# Side-chain recognition between a minibinder and an ImmA/IrrE peptidase

The target was an ImmA/IrrE family metallo-endopeptidase from Bacillota, possibly a single domain of it. Its site was mostly helical, with hydrophobic patches, several acidic side chains and flanking loops.

Target sequence: MKFTVNNLEWTMAFTDADKAFLNENGNTILGLTEYVNQTISIRKGMTKELTRSTVIHELCHCFLFSFGFCAESYDEEAVCNLFGSHADAILDLTDKFMKERGE

Starting binder, 79 residues: MESLDELIAAYRAASSSAKKLLLAARILFFIIREGAKARRESNGLVVFGFGESPERRKRLLQVIRRRIEYWKKNPDASQ

Here is the predicted structure of the unmutated complex.
Amino acid sequence: MKFTVNNLEWTMAFTDADKAFLNENGNTILGLTEYVNQTISIRKGMTKELTRSTVIHELCHCFLFSFGFCAESYDEEAVCNLFGSHADAILDLTDKFMKERGE
Amino acid sequence: MESLDELIAAYRAASSSAKKLLLAARILFFIIREGAKARRESNGLVVFGFGESPERRKRLLQVIRRRIEYWKKNPDASQ
Repeated sequence: MKFTVNNLEWTMAFTDADKAFLNENGNTILGLTEYVNQTISIRKGMTKELTRSTVIHELCHCFLFSFGFCAESYDEEAVCNLFGSHADAILDLTDKFMKERGE
Repeated sequence: MESLDELIAAYRAASSSAKKLLLAARILFFIIREGAKARRESNGLVVFGFGESPERRKRLLQVIRRRIEYWKKNPDASQ
């Protein structure tokens, strides 16, 4: 799925579960937002509710970056403010992606 | 108690700004909290997160809880 946030183009797609995204502790993560490529990857094989929750999470990262927040420049209030201001857009994009969900 | 789908439906049905902000905060609380549950239930092989430390996540949940309490007490606030 391709979309635009604050004039930045993004691509979101499912990826195979055996492609590992590792956090600092070496654990596999459920989703990944890559700022250099402006891509979002979501793991396959999760329940519908966990998938939806993961997509909303990654879209929060996407929106924070797209509106000029780097990971070290925002606090917990900024996350809450961003989600409150963009909830309609984030939820609409989530619904669109979930409808395009395949097996 | 409420599912994510129920929270989203309530958010979309809400007509006041204060109620929408309350429900947006509840949705965010759910996805942060549910990520922790998913880690415990996935046999430890798959983890969910914003990449936040446990401490940052705790502060985030505290901020969200404070906002939820604020909007419950101030249903007519313009924001």

All structures and binding outcomes were computed, not measured. Each mutant was made from, and compared with, the best design so far, called the template.

## 1. Leu28 and Ile31

With Leu28 changed to His and Ile31 to Leu, the binder was predicted to bind far worse. In the template's second helix, Leu28 lay against target Cys80 and Phe83, and Ile31 against target Ser53, Ile56 and His57. The mutant could not be placed reliably; polar histidine may have suited that hydrophobic patch poorly.

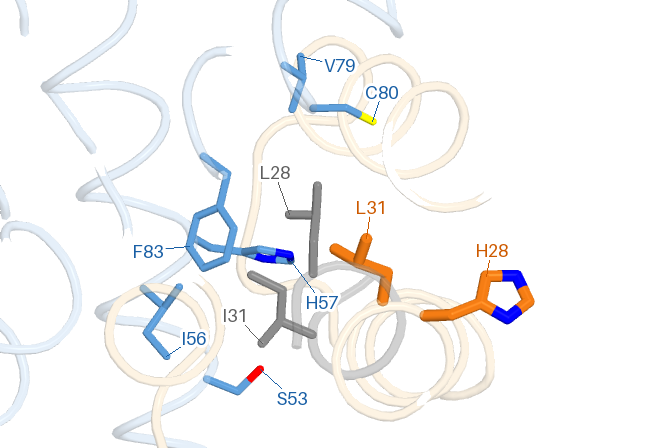
Leu28 to His and Ile31 to Leu on the template's pose, with old side chains gray, new ones orange, and target residues including Ile56 and Phe83 blue. The close-ups each come from a single predicted structure, whose polar contacts are dashed; the text counts only contacts that most of the models share.

## 2. Ile8 and Phe50

The mutant carrying Ile8 to Leu and Phe50 to Val ranked lower. Leu8 preserved the first helix's contact with target Leu91. Loop residue Phe50 had covered target His57, Cys60 and His61 and hydrogen-bonded to His61 through its backbone, whereas valine only grazed target Ile29 and Leu32. Binder Arg66 also lost its salt bridge.

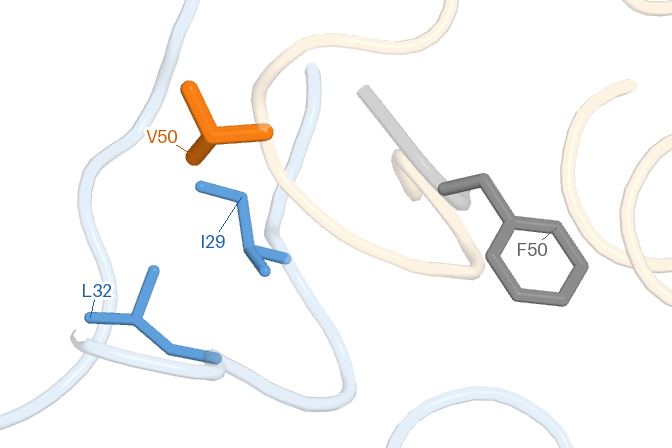
Phe50 to Val near target Ile29 and Leu32, with the template overlaid on the new pose.

## 3. Ser3 and Ile31

Ser3 to Asn with Ile31 to Met gave a binder expected to be weaker. Position 3 remained marginal. Met31 kept target Ile56 and His57 but missed Ser53, while binder Leu4 and Ala38 lost target Glu49 and Leu50, respectively. Branched isoleucine perhaps seated the helix better.

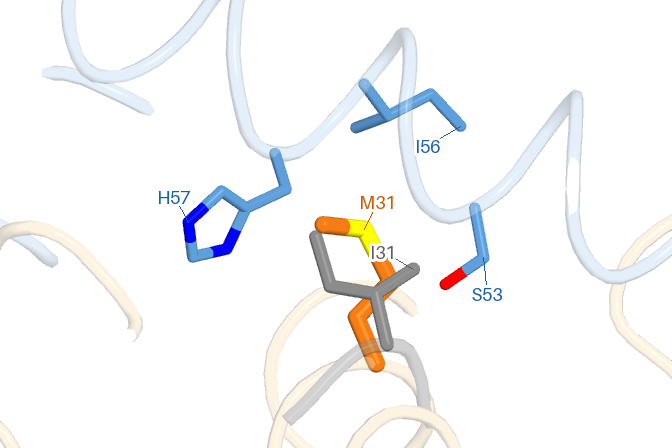
Ile31 to Met beside target Ser53, Ile56 and His57.

## 4. Arg56 and Val63

Changing Arg56 to Phe and Val63 to Tyr put the mutant far behind in the prediction. In the third helix, Arg56 had bonded to target Glu76 and the Tyr74 backbone, and Val63 had rested on target Glu76 and Glu77. No dependable complex emerged, plausibly because phenylalanine could make neither bond or tyrosine was too bulky.

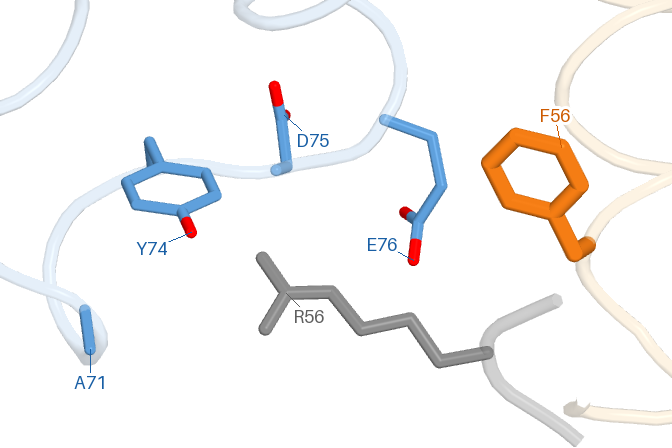
Arg56 to Phe on the template's pose, near target Tyr74 and Glu76.

## 5. Ile8 and Ala24

Ile8 to Leu together with Ala24 to Met was predicted to bind much more weakly. Ala24, in the second helix, had touched target Phe83, but the mutant's placement was uncertain. Because mutant 2 had docked with Leu8, Met24 was the likelier cause.

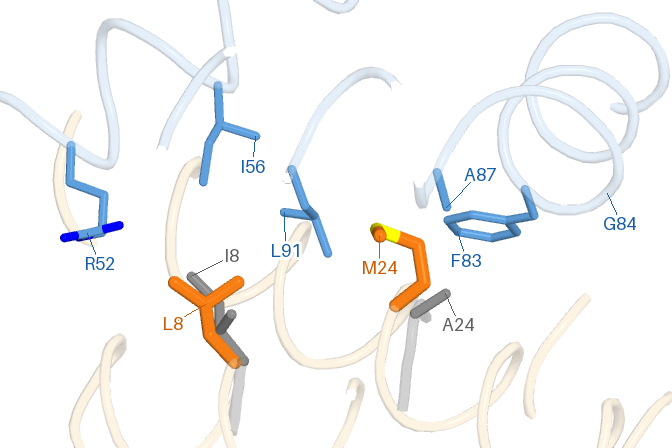
Ile8 to Leu and Ala24 to Met, with target Phe83, Ala87 and Leu91.

## 6. Ser3 and Leu4

The pairing of Ser3 to Thr and Leu4 to Thr ranked lower. Leu4, in the first helix, had contacted target Glu49, Arg52 and Ser53, with a backbone hydrogen bond to Glu49. The shorter threonine lost that bond and only brushed the surface, probably mattering more than the peripheral Thr3.

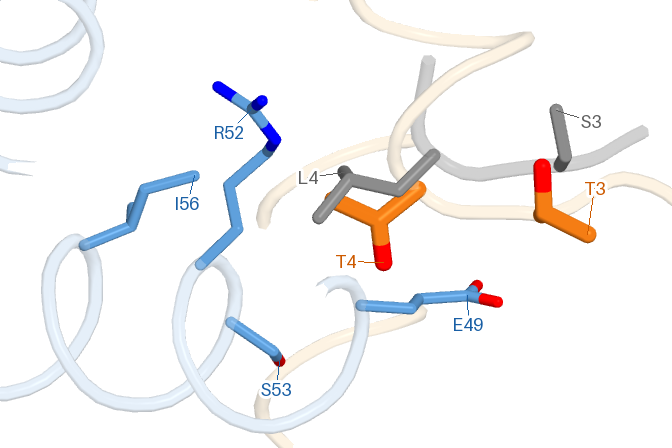
Ser3 to Thr and Leu4 to Thr near target Glu49, Arg52 and Ser53.

## 7. Phe30 and Phe50

Phe30 to Lys and Phe50 to Ser left predicted binding about the same. Lys30, in the second helix, gave up the contact with target Glu49. Ser50 retained target His61 and hydrogen-bonded to target Glu58 and the Thr33 backbone, while binder Gly49 paired with target Gly31. These polar bonds may have offset the lost aromatic packing.

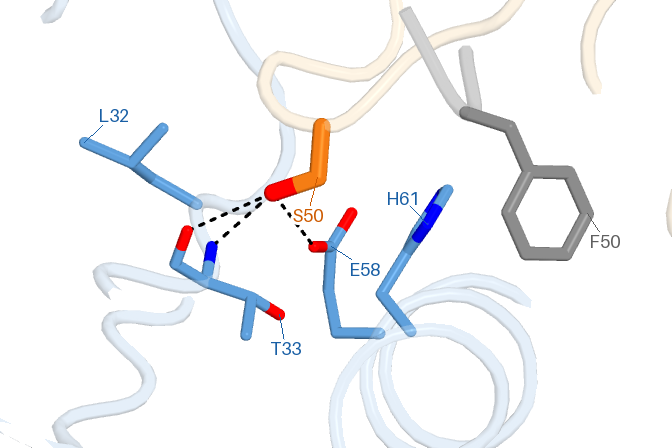
Phe50 to Ser near target Thr33, Glu58 and His61, with the template overlaid on the new pose.

## 8. Leu28 and Arg66

The mutant with Leu28 to Asp and Arg66 to Val was expected to be a far weaker binder. It found no reliable pose. Aspartate brought charge to the position facing target Cys80 and Phe83, and valine could not reproduce the third helix's salt bridge from Arg66 to target Glu77. Either could have been responsible.

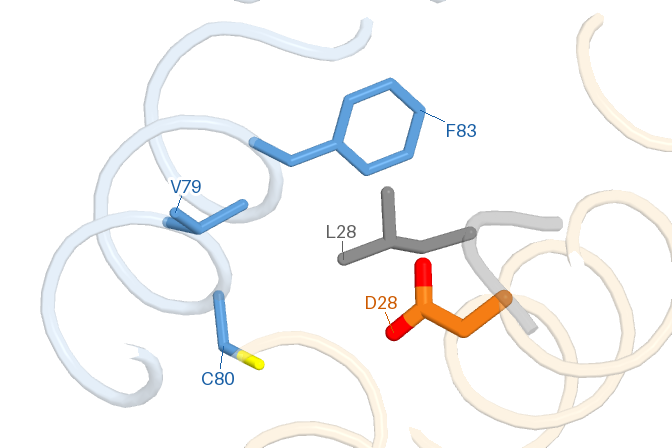
Leu28 to Asp on the template's pose, facing target Val79, Cys80 and Phe83.

## 9. Glu34 and Phe50

Glu34 to Leu with Phe50 to Trp was predicted to bind better, and became the template. Glu34, in the second helix, had sat near the like charge of target Glu49; leucine removed that presumed repulsion and packed against target Glu49 and Leu50. Trp50 kept target His57 and Cys60 and reached Val79. The two contributions could not be separated.

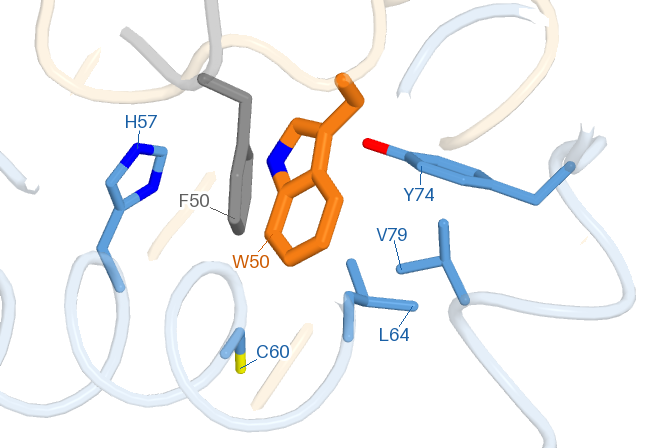
Phe50 to Trp near target His57, Cys60 and Val79, with the earlier binder overlaid on the new pose.

## 10. Gly35 and Gly44

With Gly35 to Phe and Gly44 to Met, the mutant came out ahead in the prediction and was carried forward. Neither glycine had offered much contact. Phe35, in the second helix, now nestled among target Leu30, Leu50, Ser53, Thr54 and His57, while loop residue Met44 met target Thr28 and Leu30. Filling this space probably outweighed a few contacts lost nearby.

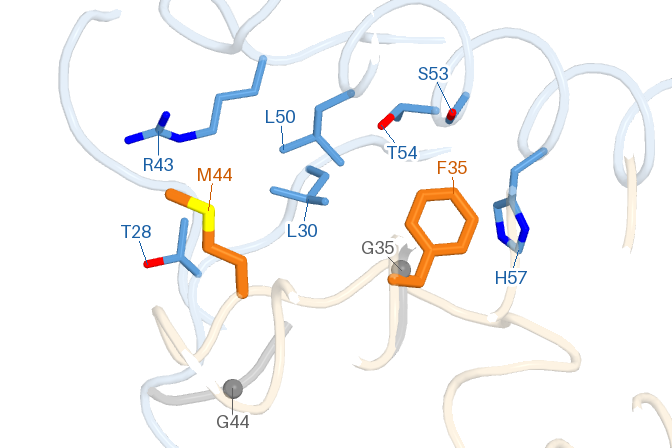
Gly35 to Phe and Gly44 to Met, with target Thr28, Leu30, Leu50 and His57.

## 11. Phe35 and Leu60

Phe35 to Tyr combined with Leu60 to Ile ranked far lower. The mutant had no convincing docked arrangement. The added hydroxyl may not have fitted among Phe35's close neighbors, or isoleucine's branching may have disturbed the third helix where Leu60 met target Glu76.

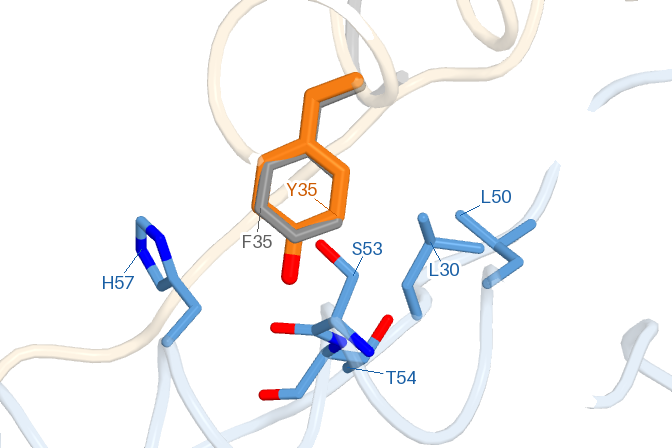
Phe35 to Tyr among target Leu30, Leu50, Thr54 and His57.

## 12. Arg56 and Leu60

The binder bearing Arg56 to His and Leu60 to Arg was predicted to bind far more weakly. Its position was again unresolved. Histidine, like phenylalanine earlier, lacked arginine's reach and dependable charge for target Glu76, and an arginine at position 60 apparently did not compensate, or was itself disruptive.

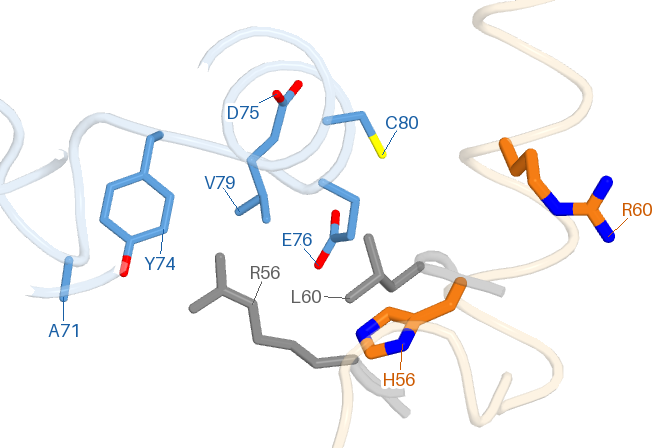
Arg56 to His and Leu60 to Arg on the template's pose, near target Tyr74, Glu76 and Val79.

## 13. Arg12 and Phe30

Arg12 to Gln and Phe30 to Tyr ranked about level with the template, which was retained. Arg12, in the first helix, had formed salt bridges with target Asp92 and Asp95; glutamine made only a hydrogen bond to Asp95. Possibly in compensation, Tyr30 hydrogen-bonded to target Glu49 and binder Lys20 paired with target Asp88.

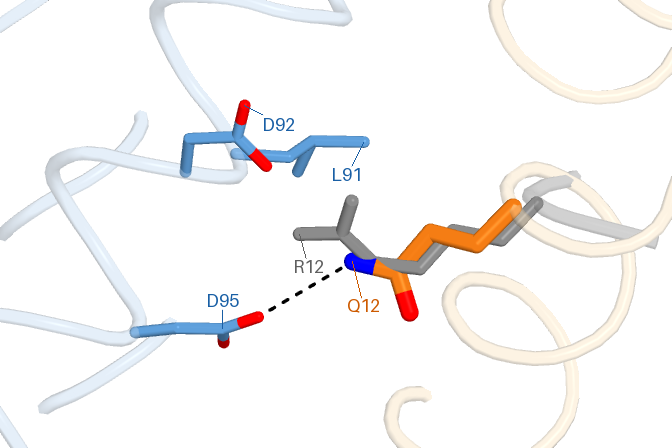
Arg12 to Gln beside target Leu91, Asp92 and Asp95.

## 14. Leu21 and Ala24

The mutant with Leu21 to Lys and Ala24 to Gln was predicted to bind more tightly, and replaced the template. Lys21, in the second helix, relinquished leucine's contact with target Gly84. Gln24 extended from target Phe83 to Gly84 and Ala87, and hydrogen-bonded to the Gly84 backbone. Methionine could not have donated that bond, which might explain the contrast with mutant 5.

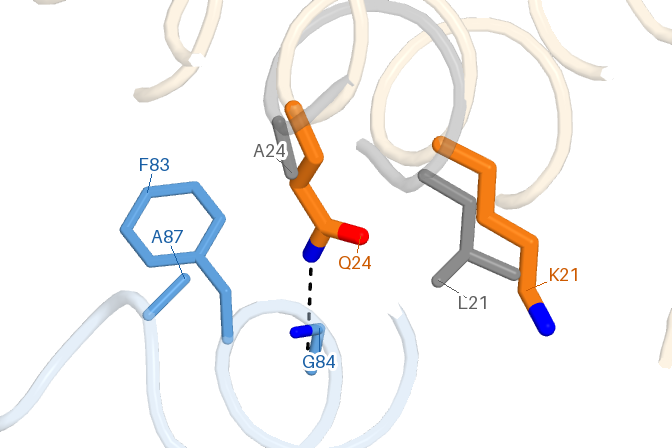
Leu21 to Lys and Ala24 to Gln, with target Phe83, Gly84 and Ala87.

## 15. Leu45 and Val46

Leu45 to Val with Val46 to Pro made little difference to predicted binding, and was not kept. In the loop, Val45 preserved contacts with target Asn27 and Thr28 and added a backbone bond to target Leu30. Pro46 reached target His57, where valine had made no lasting contact. The contacts did not explain why these additions brought no gain.

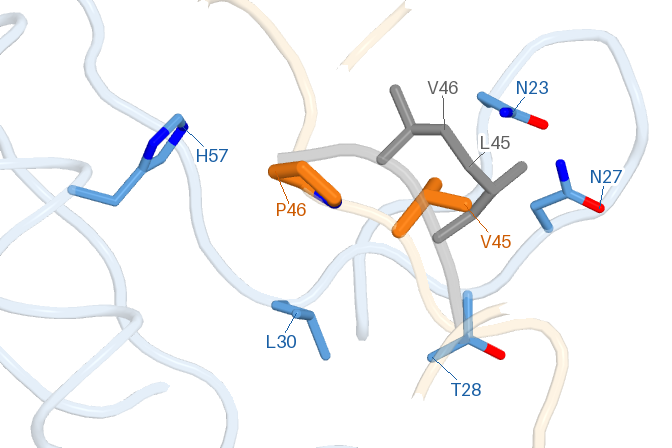
Leu45 to Val and Val46 to Pro near target Thr28, Leu30 and His57.

## 16. Leu45 and Leu60

Leu45 to Val and Leu60 to Met also came out roughly even in the prediction, leaving the template unchanged. Val45 repeated its backbone bonds. Met60 kept target Glu76 and Val79 and added Cys80, so a flexible hydrophobic residue seemed acceptable there, though binder Trp50 lost target His61.

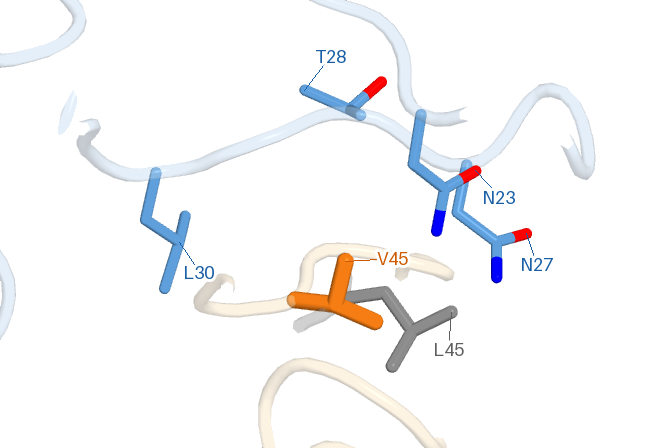
Leu45 to Val beside target Asn27, Thr28 and Leu30.

## The best design and what the target favored

Mutant 14 was the best overall, and was predicted to bind far better than the starting design. It carried Lys21, Gln24, Leu34, Phe35, Met44 and Trp50.

Final sequence: MESLDELIAAYRAASSSAKKKLLQARILFFIIRLFAKARRESNMLVVFGWGESPERRKRLLQVIRRRIEYWKKNPDASQ

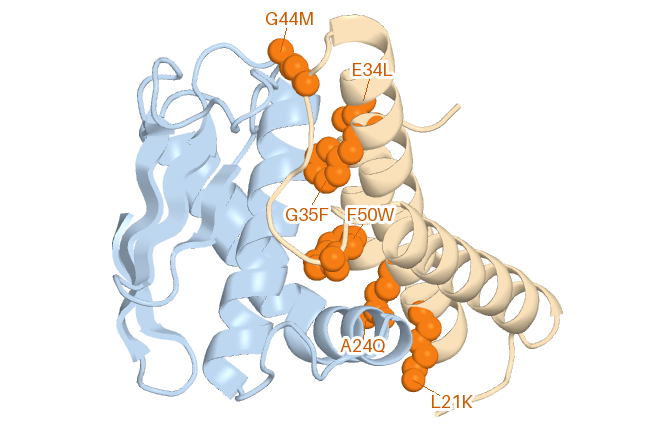
The final complex, with the target pale blue, the binder pale orange and side chains that differ from the start as orange spheres.

Although every mutation was tested with a partner, the predictions favored a hydrophobic center: binder Leu28 on target Cys80 and Phe83, Ile31 on target Ser53 and Ile56, and Leu34 and Phe35 around target Leu50. Binder Leu4 and Met44 extended this packing, and Gln24 supplied a hydrogen bond to target Gly84. Binder position 50 accepted either a large ring or a hydrogen-bonding serine.

Along the third helix, the favored design set Arg56 and Arg59 against target Glu76, and Arg66 and Arg67 against target Glu77, with leucine or methionine at binder position 60. Binder positions 12, 30, 45 and 46 appeared more permissive.

The predictions argued against designs with polar residues at binder positions 4 or 28, methionine at 24, substitutes for Ile31 or Arg56, an acid at 34, valine at 50, or Tyr35 together with Ile60.